Minibinder edits against the DUF4382 domain-containing protein from Acidobacteriota

Target, the DUF4382 domain-containing protein (possibly one domain of it): MIHTFSKRQSAALLLIPMLALAGCKRKETVKVEQTDEEGPRLASTVHTGDPKSDTQLVNGFYAIEQNAWRWTAQRFSVVLRPPAGGAQRGATLNLQLTVPDATIAKLKTIALTATIGGVMLPPETYTQPGQYTYTRDVAPNLLTSEAVRIDFQTDKSLPPGTADARELGVIVAAVGLDAK

Starting binder, a 71-residue minibinder: QFSEEEMEEIYRLVRREVERRGGKMSASEILRMVRRIARRYIREHGLDEDYSEEDILKLFRFAFRYMDELQ

Structure prediction before any mutation:
Amino acid sequence: MIHTFSKRQSAALLLIPMLALAGCKRKETVKVEQTDEEGPRLASTVHTGDPKSDTQLVNGFYAIEQNAWRWTAQRFSVVLRPPAGGAQRGATLNLQLTVPDATIAKLKTIALTATIGGVMLPPETYTQPGQYTYTRDVAPNLLTSEAVRIDFQTDKSLPPGTADARELGVIVAAVGLDAK
Amino acid sequence: QFSEEEMEEIYRLVRREVERRGGKMSASEILRMVRRIARRYIREHGLDEDYSEEDILKLFRFAFRYMDELQ
């Protein structure tokens, strides 16, 4: 807090070392110093091929592949910052995913569900291999905080086996909340 | 930015606080908690600089993962 100030300065000859004021460190700002809720900014969209995405990919994402994407487990989760205006107008959730040939060959179908704030969004079922975007509206009342957790799951997964020791859901390139 | 040793101490404080709260916190509660712990650490150790955005995000992810492990 508050304050204040520095050890000493000698701007003036009349100084006063009234300073024990430096209780808090001096911030480098020409702007008014804020004291409370300021802190780091989470992104509203995360690209899983970027190593910086690790801090917002909470669970269920495997290592980066091709500098572009990651496999997921059956359950995976992210934290995102609601976009500007989200608490007033809502947002659009977009998950960019790939369902590979092997997934459909083995599982025939795979369904994806997202949950935010205890609210389950409508699932999507994929019956063919391909690249898809899972897109859903998110109500304003779910976007009133500075961070929101989104939990995804698939109804099936490729189980661990000798060819790949991982449990595999889908491939994800990006996930975000877009302003409306 | 915290040194590696400082981060290890703060990770232990975060772990303890997640345990104390019973492992159930919203994303916003976790973010506020890690900021508060980091600011308190800075104050108690007389550090001159505030925490970095990267350090807070590391603590945030750690807290989430630890919370999930307790579930």
């Amino acid at each position: 807090m508050i304050h204040t100030f520095s050890k000493r300065q000698s701007a003036a000859l009349l100084l006063i070392p009234m300073l024990a004021l430096a209780g808090c460190k001096r911030k480098e700002t020409v702007k008014v110093e804020q004291t409370d809720e300021e802190g780091p900014r989470l992104a509203s969209t995360v690209h899983t091929g970027d190593p910086k995405s690790d801090t917002q990919l909470v669970n269920g994402f495997y290592a980066i592949e091709q500098n572009a994407w990651r496999w997921t487990a059956q359950r995976f989760s992210v934290v995102l910052r609601p976009p500007a205006g989200g608490a007033q107008r809502g947002a659009t959730l977009n998950l960019q995913l790939t369902v590979p040939d092997a997934t459909i060959a083995k599982l025939k179908t795979i369904a994806l569900t997202a949950t935010i704030g205890g609210v389950m969004l409508p699932p999507e079922t994929y019956t063919q291999p391909g690249q898809y975007t899972y897109t859903r509206d998110v109500a304003p009342n779910l976007l009133t905080s500075e961070a929101v957790r989104i939990d995804f799951q698939t109804d099936k997964s490729l189980p661990p086996g000798t060819a790949d020791a991982r449990e595999l859901g889908v491939i994800v390139a990006a996930v975000g909340l877009d302003a409306k | 930015q915290f040194s590696e040793e400082e981060m290890e101490e703060i990770y232990r404080l975060v772990r303890r606080e997640v345990e104390r709260r019973g492992g159930k916190m919203s994303a916003s509660e976790i973010l506020r908690m890690v900021r508060r712990i980091a600011r308190r650490y800075i104050r108690e150790h007389g550090l001159d600089e505030d925490y970095s955005e990267e350090d807070i995000l590391k603590l945030f992810r750690f807290a989430f993962r630890y919370m999930d492990e307790l579930q």

Everything below comes from computation: both the complexes and the verdicts on binding were modelled, and none of it was measured at the bench.

The site on the target was a patch built mostly from loops. P40, R41 and L42 lay in one loop, L57, V58 and N59 in another, and S145, E146 and A147 in a third. A short helical stretch, D54 to Q56, and strand residues V79, V148 and R149 completed it. The patch was mixed: greasy spots at P40, L42, V58 and V79, acids at D54 and E146, and a base at R149.

The starting binder met it with its second and third helices. On helix 2, A27 sat against target A147 and V148, L31 lay against E146, R35 formed a salt bridge with E146, and R39 hydrogen-bonded to the backbone of D36. On helix 3, E53, I56 and L57 covered P40, with L57 also touching T55. F60 rested on L42 and V79, and F64 on V58, V79 and R149. Three polar residues completed the helix: R61 hydrogen-bonded to the backbones of D54 and L57, R65 to the backbone of V58, and D68 paired with R149 and hydrogen-bonded to N59. This design was the first reference.

With L31F, F60Y and D68W, this binder was predicted to grip the target far worse, and the reference stayed. In the reference, L31 touched target E146, F60 covered L42 and V79, and D68 held R149 and N59. The mutant had no modelled pose reliable enough to read new contacts from. One likely factor is that tryptophan has no negative charge to offer R149, but the three edits came together and cannot be separated.

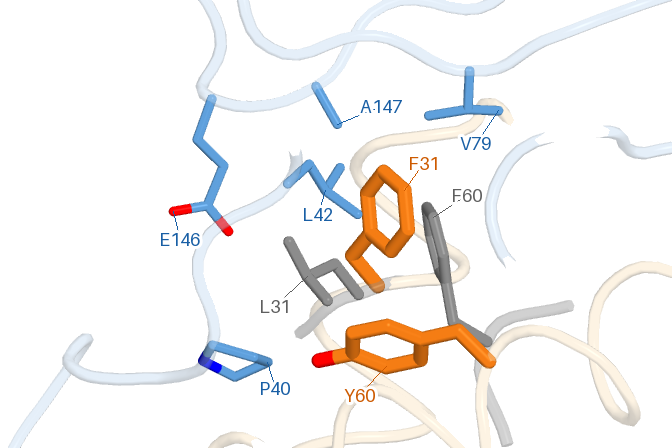
Binder edits L31F and F60Y near target P40, L42, V79, E146 and A147, laid onto the earlier pose, with old side chains gray, new ones orange and target residues blue. Throughout, dashed lines are the polar contacts of just the one model drawn; only those that persist from model to model count as bonds in the text.

The effect of R43E, Y66L and M67L on predicted binding, judged against the reference, was a reduction, so none was kept. R43 on helix 2 and Y66 on helix 3 had no steady contact with the target, and M67 only brushed R149. The mutant's pose was too uncertain to interpret, and the old contacts do not explain the loss.

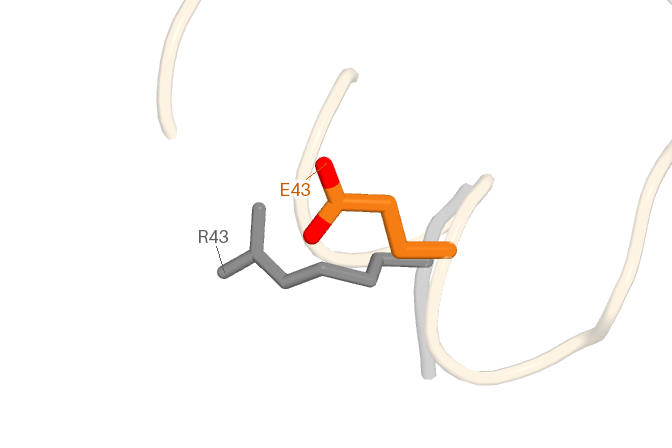
Binder edit R43E, with no target residue close enough to be drawn.

Introduced into this binder, S28V, L31N and L57H were together a large predicted setback, and the reference was unchanged. On helix 2, S28 lightly touched target S145, E146 and A147, and L31 lay against E146. On helix 3, L57 covered P40 and T55. No dependable pose came out for the mutant. Asparagine is smaller and more polar than leucine, so L31N may have given up nonpolar cover, though its share of the loss is unknown.

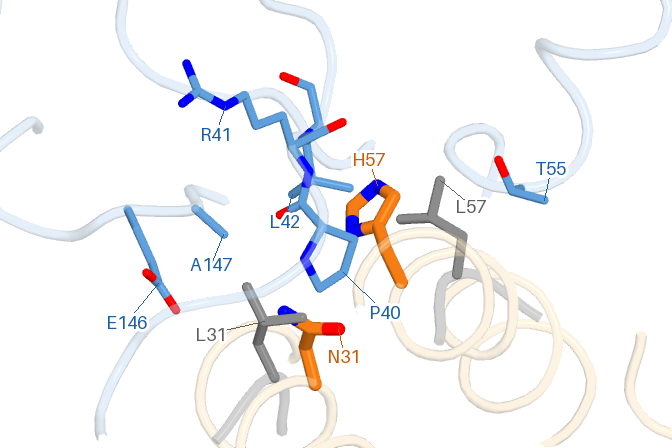
Binder edits L57H and L31N near target P40, R41, L42, T55, E146 and A147, laid onto the earlier pose.

The E53M, D68S mutant was set against the reference, and its binding to the target was predicted to be inferior; neither edit was carried forward. E53, at the start of helix 3, touched target P40 and hydrogen-bonded to the backbone of R41, while D68, near the other end, held R149 and N59. The new contacts could not be modelled with confidence. Serine is uncharged, so D68S probably cost the salt bridge to R149, but E53M may have contributed as well.

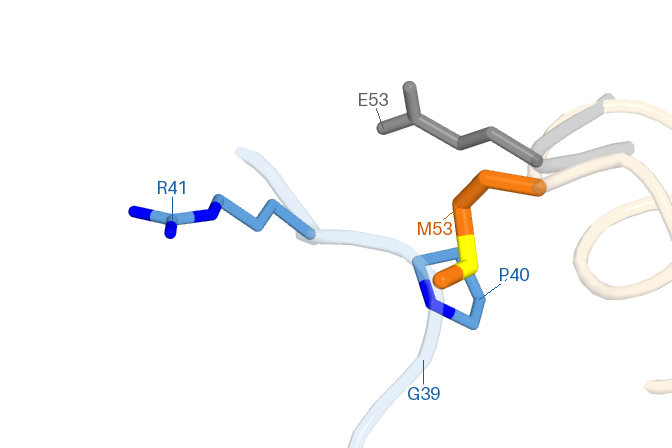
Binder edit E53M near target G39, P40 and R41, laid onto the earlier pose.

Regarding the target, the R39K, R61K mutant was predicted to be a better binder than the reference, and it became the new reference. K39 lost the hydrogen bond to the backbone of target D36 and made no steady contact in its place. K61 kept its hydrogen bonds to the backbones of D54 and L57, still touched T55, and gained a salt bridge with D54. The binder also shifted slightly, bringing E53 against R41. The added pairing of opposite charges at D54 is a plausible reason for the gain, although R39K was never tested apart from it.

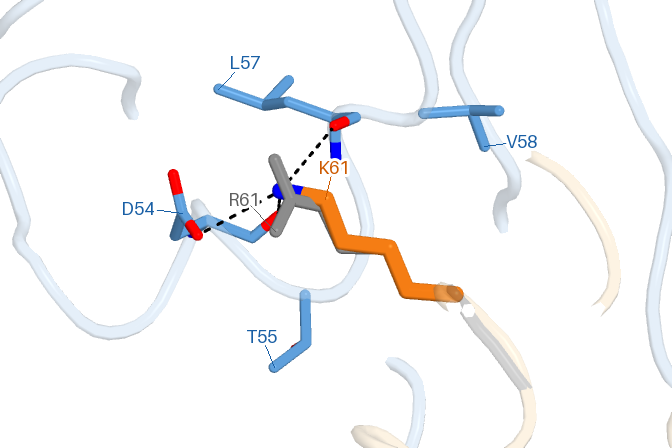
Binder edit R61K near target D54, T55, L57 and V58, with the old binder laid onto the new pose.

With H45Y, K61S and D68Y, this binder was expected to grip the target far worse, and the reference stayed. H45, late in helix 2, had no steady target contact. K61 held target D54, T55 and L57, and D68 held R149 and N59. The mutant's pose was not trustworthy. Serine is short and uncharged, so K61S would remove the salt bridge to D54; D68Y removed a charge too, and the two effects cannot be told apart.

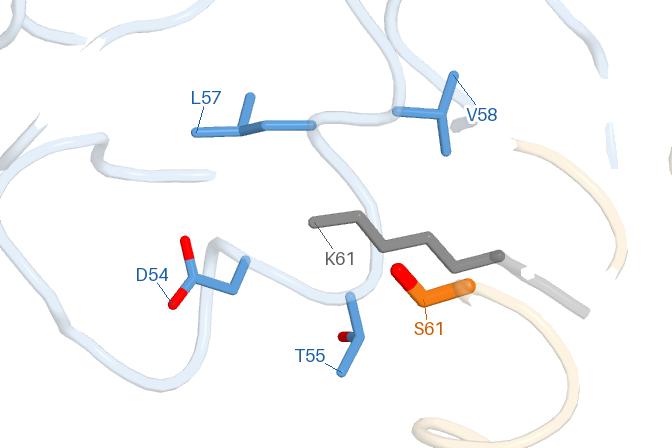
Binder edit K61S near target D54, T55, L57 and V58.

The effect of E6M, A27R and D48N on predicted binding, judged against the reference, was a large reduction, and all three were dropped. E6, on helix 1, had no steady target contact, and D48, in the loop before helix 3, only grazed K7. A27 sat closely against target A147 and V148. The modelled pose was again unreliable, but arginine is far bulkier than alanine and may not have fitted at such a close contact.

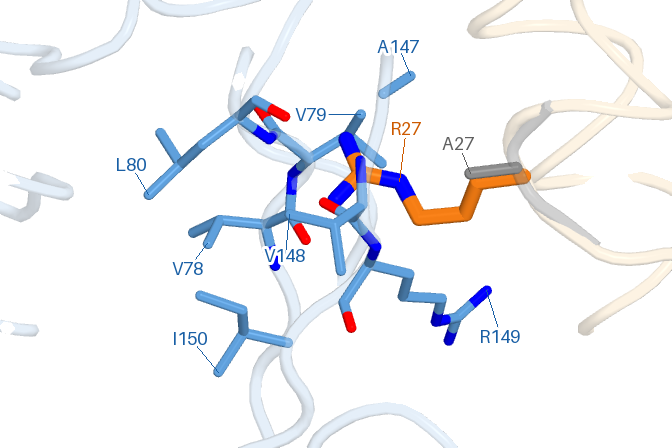
Binder edit A27R near target V78, V79, L80, A147, V148, R149 and I150, laid onto the earlier pose.

Introduced into this binder, A27M, G46E and K61V were together predicted to be a severe setback, and the reference held. A27 rested on target A147 and V148, G46 lay in a loop without steady contact, and K61 made its polar contacts with D54 and L57. No confident new arrangement was available. Valine can neither carry a positive charge nor hydrogen-bond through its side chain, so K61V probably lost those contacts, but the larger A27M may also have hurt.

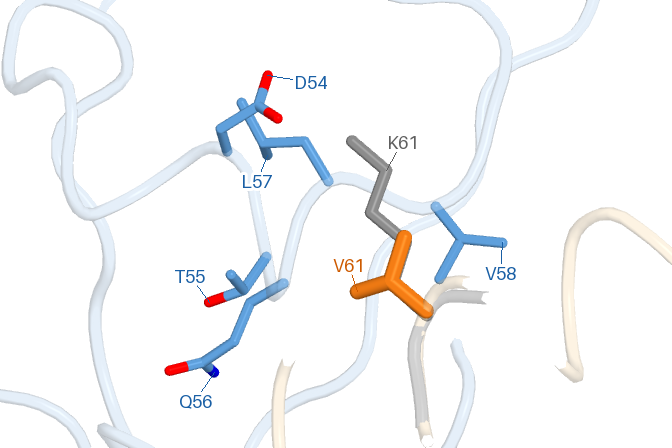
Binder edit K61V near target D54, T55, Q56, L57 and V58, laid onto the earlier pose.

The L47F, E49K, D68N mutant was set against the reference, and its binding to the target was predicted to be inferior, so the reference was kept. L47 had no steady target contact, E49 in the same loop lay against K7, and D68 held R149 and N59. The new pose could not be relied on. E49K would set two positive charges near each other, a likely penalty, while D68N also removed a useful charge.

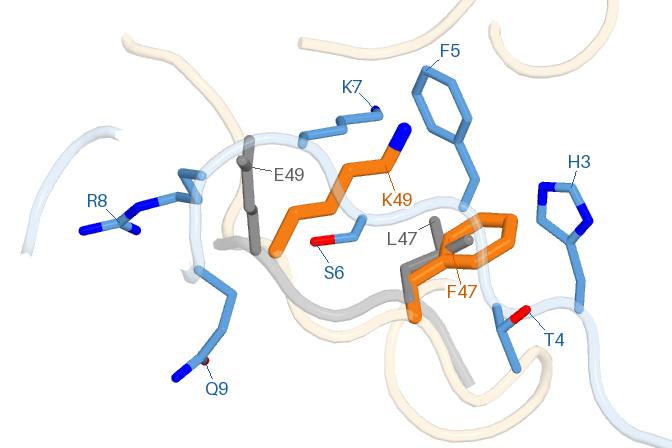
Binder edits E49K and L47F near target H3, T4, F5, S6, K7, R8 and Q9, laid onto the earlier pose.

Regarding the target, the S28D, R32K, F64V mutant was predicted to be a far better binder than the reference, and it took over as reference. S28 had hydrogen-bonded to target S145; D28 touched S145 and hydrogen-bonded to the backbone of E146, though its negative charge lay near that of E146. R32 had no steady contact, nor did K32. V64 kept V58 but lost V79 and R149. The pose shifted, A27 reached V79, and F60 let go of L42. These contacts do not clearly account for so large a gain, and no single edit can claim it.

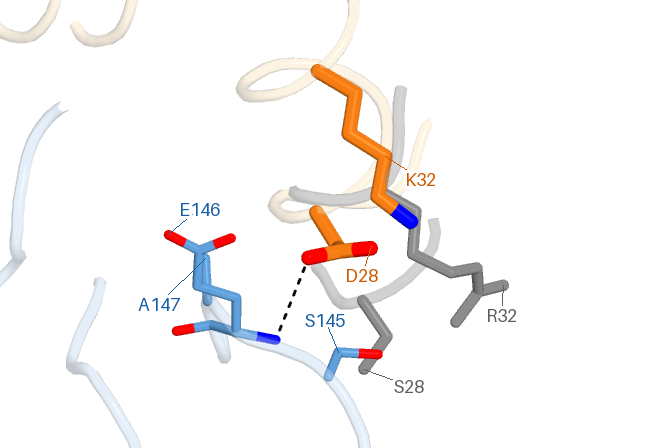
Binder edits S28D and R32K near target S145, E146 and A147.

With L31F, this binder was predicted to grip the target better, and the edit was carried forward. L31 had touched only target E146, whereas F31 reached L42, E146 and A147. D28 gained a hydrogen bond to the backbone of A147, while A27 lost A147 and L57 lost L42. As this was a single edit, the predicted gain belongs to it, probably because the larger aromatic ring covers more of the nonpolar surface.

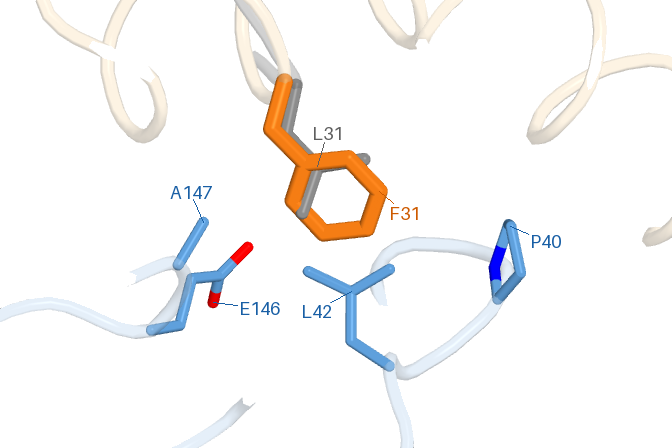
Binder edit L31F near target P40, L42, E146 and A147.

The effect of E53N, L57K and R65Q on predicted binding, judged against the reference, was neutral, and the reference stayed. N53 still touched target P40. K57 gave up P40 for L42, kept T55, and hydrogen-bonded to the backbone of R41. Q65 kept the hydrogen bond to the backbone of V58 but lost the one to N59. Y51 gained P40, and D28 lost its bond to the backbone of A147. Gains and losses seem to have roughly cancelled.

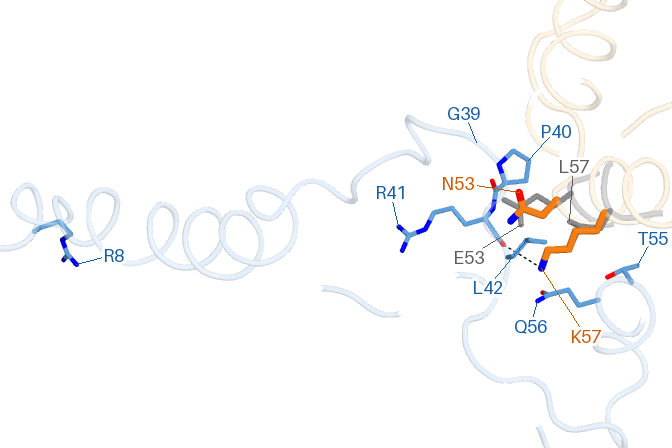
Binder edits L57K and E53N near target R8, G39, P40, R41, L42, T55 and Q56.

Introduced into this binder, F31Q, K39L and K61M were together a large predicted setback, and the reference was unchanged. The modelled binder settled elsewhere on the target. Q31 left L42, E146 and A147 for P100 and D101, and M61 left D54, T55, L57 and V58 for W71 and D164. K39 had only grazed E37, and L39 had no steady contact. Losing the aromatic ring at 31 and the charge at 61 may have weakened the hold on the original site, but the blame cannot be divided.

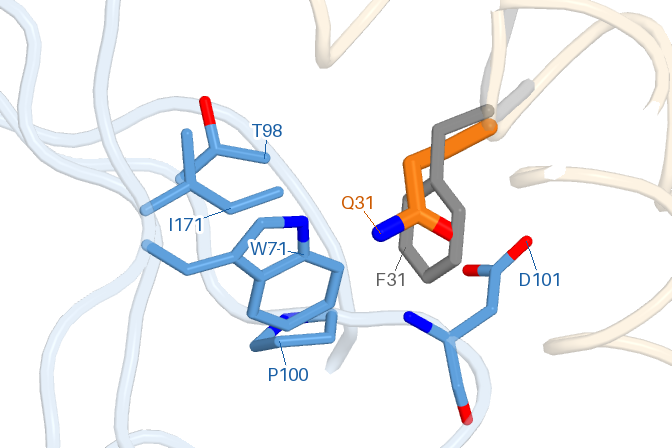
Binder edit F31Q near target W71, T98, P100, D101 and I171, with the old binder laid onto the new pose.

The L57K mutant was set against the reference, and its predicted binding to the target was indistinguishable, so the edit was not adopted. K57 exchanged P40 for L42, held T55, and hydrogen-bonded to the backbone of target R41. A27 gained A147 and Y51 gained P40, while D28 lost its bond to the backbone of A147. Lysine has both a long nonpolar stretch and a charged end, which may be why it could stand in for leucine here.

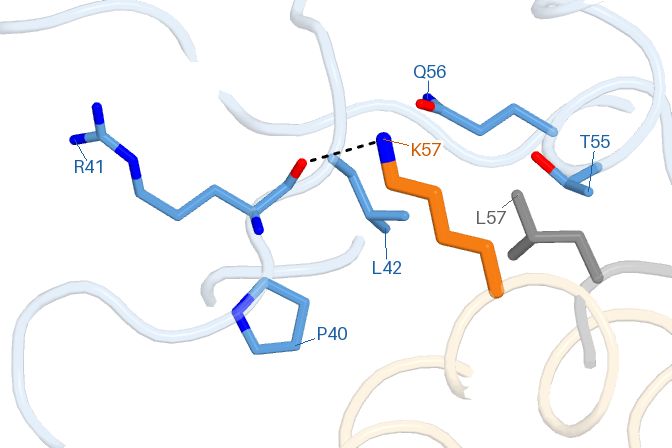
Binder edit L57K near target P40, R41, L42, T55 and Q56.

Regarding the target, the E53N, F60L, R65Q mutant was predicted to be a better binder than the reference, and it became the new reference. N53 kept P40, L60 kept V79, and Q65 kept the backbone of V58 while losing N59. With a shift in pose, A27 now touched A147, V148 and R149; D28 lost the backbone of A147, and L57 lost P40. E53N and R65Q had been neutral alongside L57K, itself neutral alone, which hints that F60L mattered, but F60L was never tested by itself.

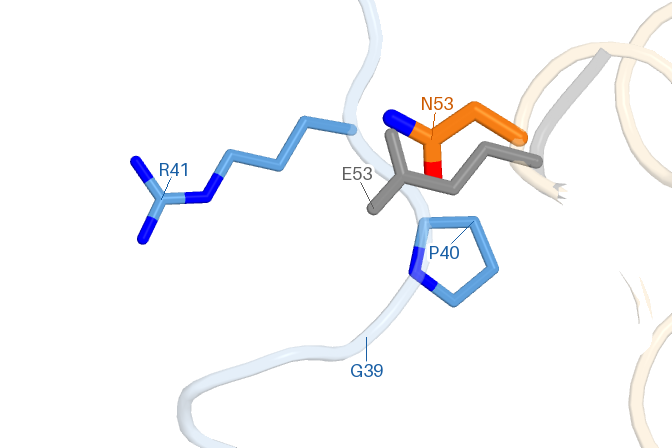
Binder edit E53N near target G39, P40 and R41, with the old binder laid onto the new pose.

With F31M, Y51F and K61Q, this binder was predicted to grip the target far worse, and the edits were discarded. M31 kept target L42 but lost P40, E146 and A147. F51 lost P40. Q61 kept its hydrogen bond to the backbone of D54 and its contacts with T55 and V58, but lost the salt bridge to D54 and the bond to the backbone of L57. Glutamine has no charge to pair with D54, a probable part of the loss, though all three positions gave something up.

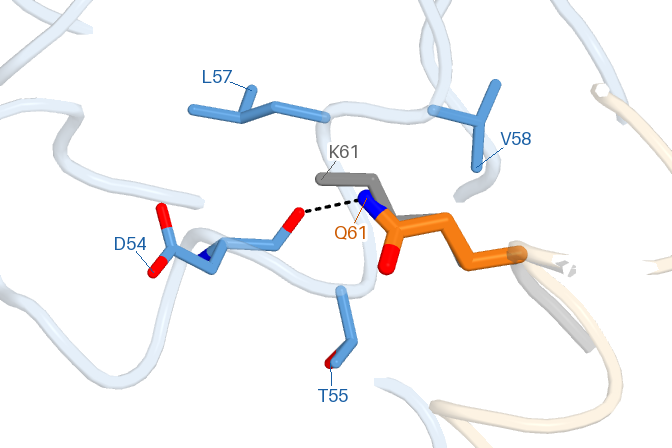
Binder edit K61Q near target D54, T55, L57 and V58.

The best design overall was therefore the one carrying E53N, F60L and R65Q on top of the earlier accepted edits, and it was predicted to bind far better than the starting binder.

Final binder: QFSEEEMEEIYRLVRREVERRGGKMSADEIFKMVRRIAKRYIREHGLDEDYSNEDILKLLKFAVQYMDELQ

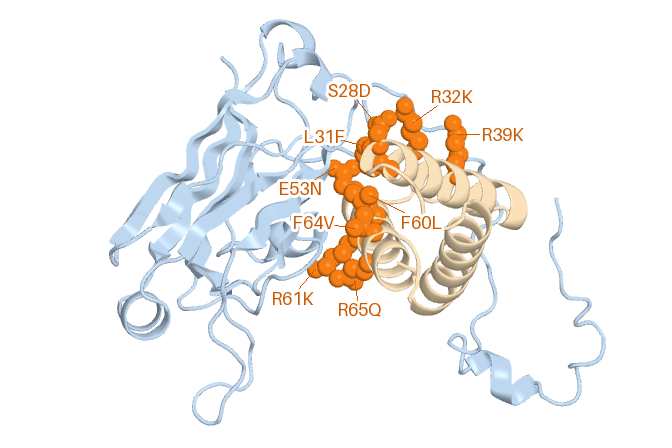
The whole final complex, with the target pale blue, the binder pale orange, and the side chains that differ from the start shown as orange spheres.

For this target, the predictions favor a binder that covers the P40, L42 and V79 patch with nonpolar side chains and places charges opposite D54, E146 and R149. Position 31 has the clearest lesson: phenylalanine improved on leucine when tested alone, while asparagine, glutamine and methionine appeared only in mutants that lost. Position 61 favors lysine, facing D54; serine, valine, methionine and glutamine all lack its charge, and all came in losing combinations. D68 is best left as aspartate, facing R149, since every mutant that replaced it fared worse, always with other edits present. A27 is best kept small, as arginine and methionine both came with large losses. R35, facing E146, was never varied.

Other positions looked more forgiving. Position 57 accepted leucine or lysine equally, 53 kept its contact with P40 as asparagine, and 65 kept the backbone of V58 as glutamine. Leucine at 60 and valine at 64 sat in improved designs, as did aspartate at 28 despite its closeness to E146, but none of these was isolated. The main things to avoid are losing the charge at 61 or 68, putting bulk at 27, and replacing the aromatic ring at 31.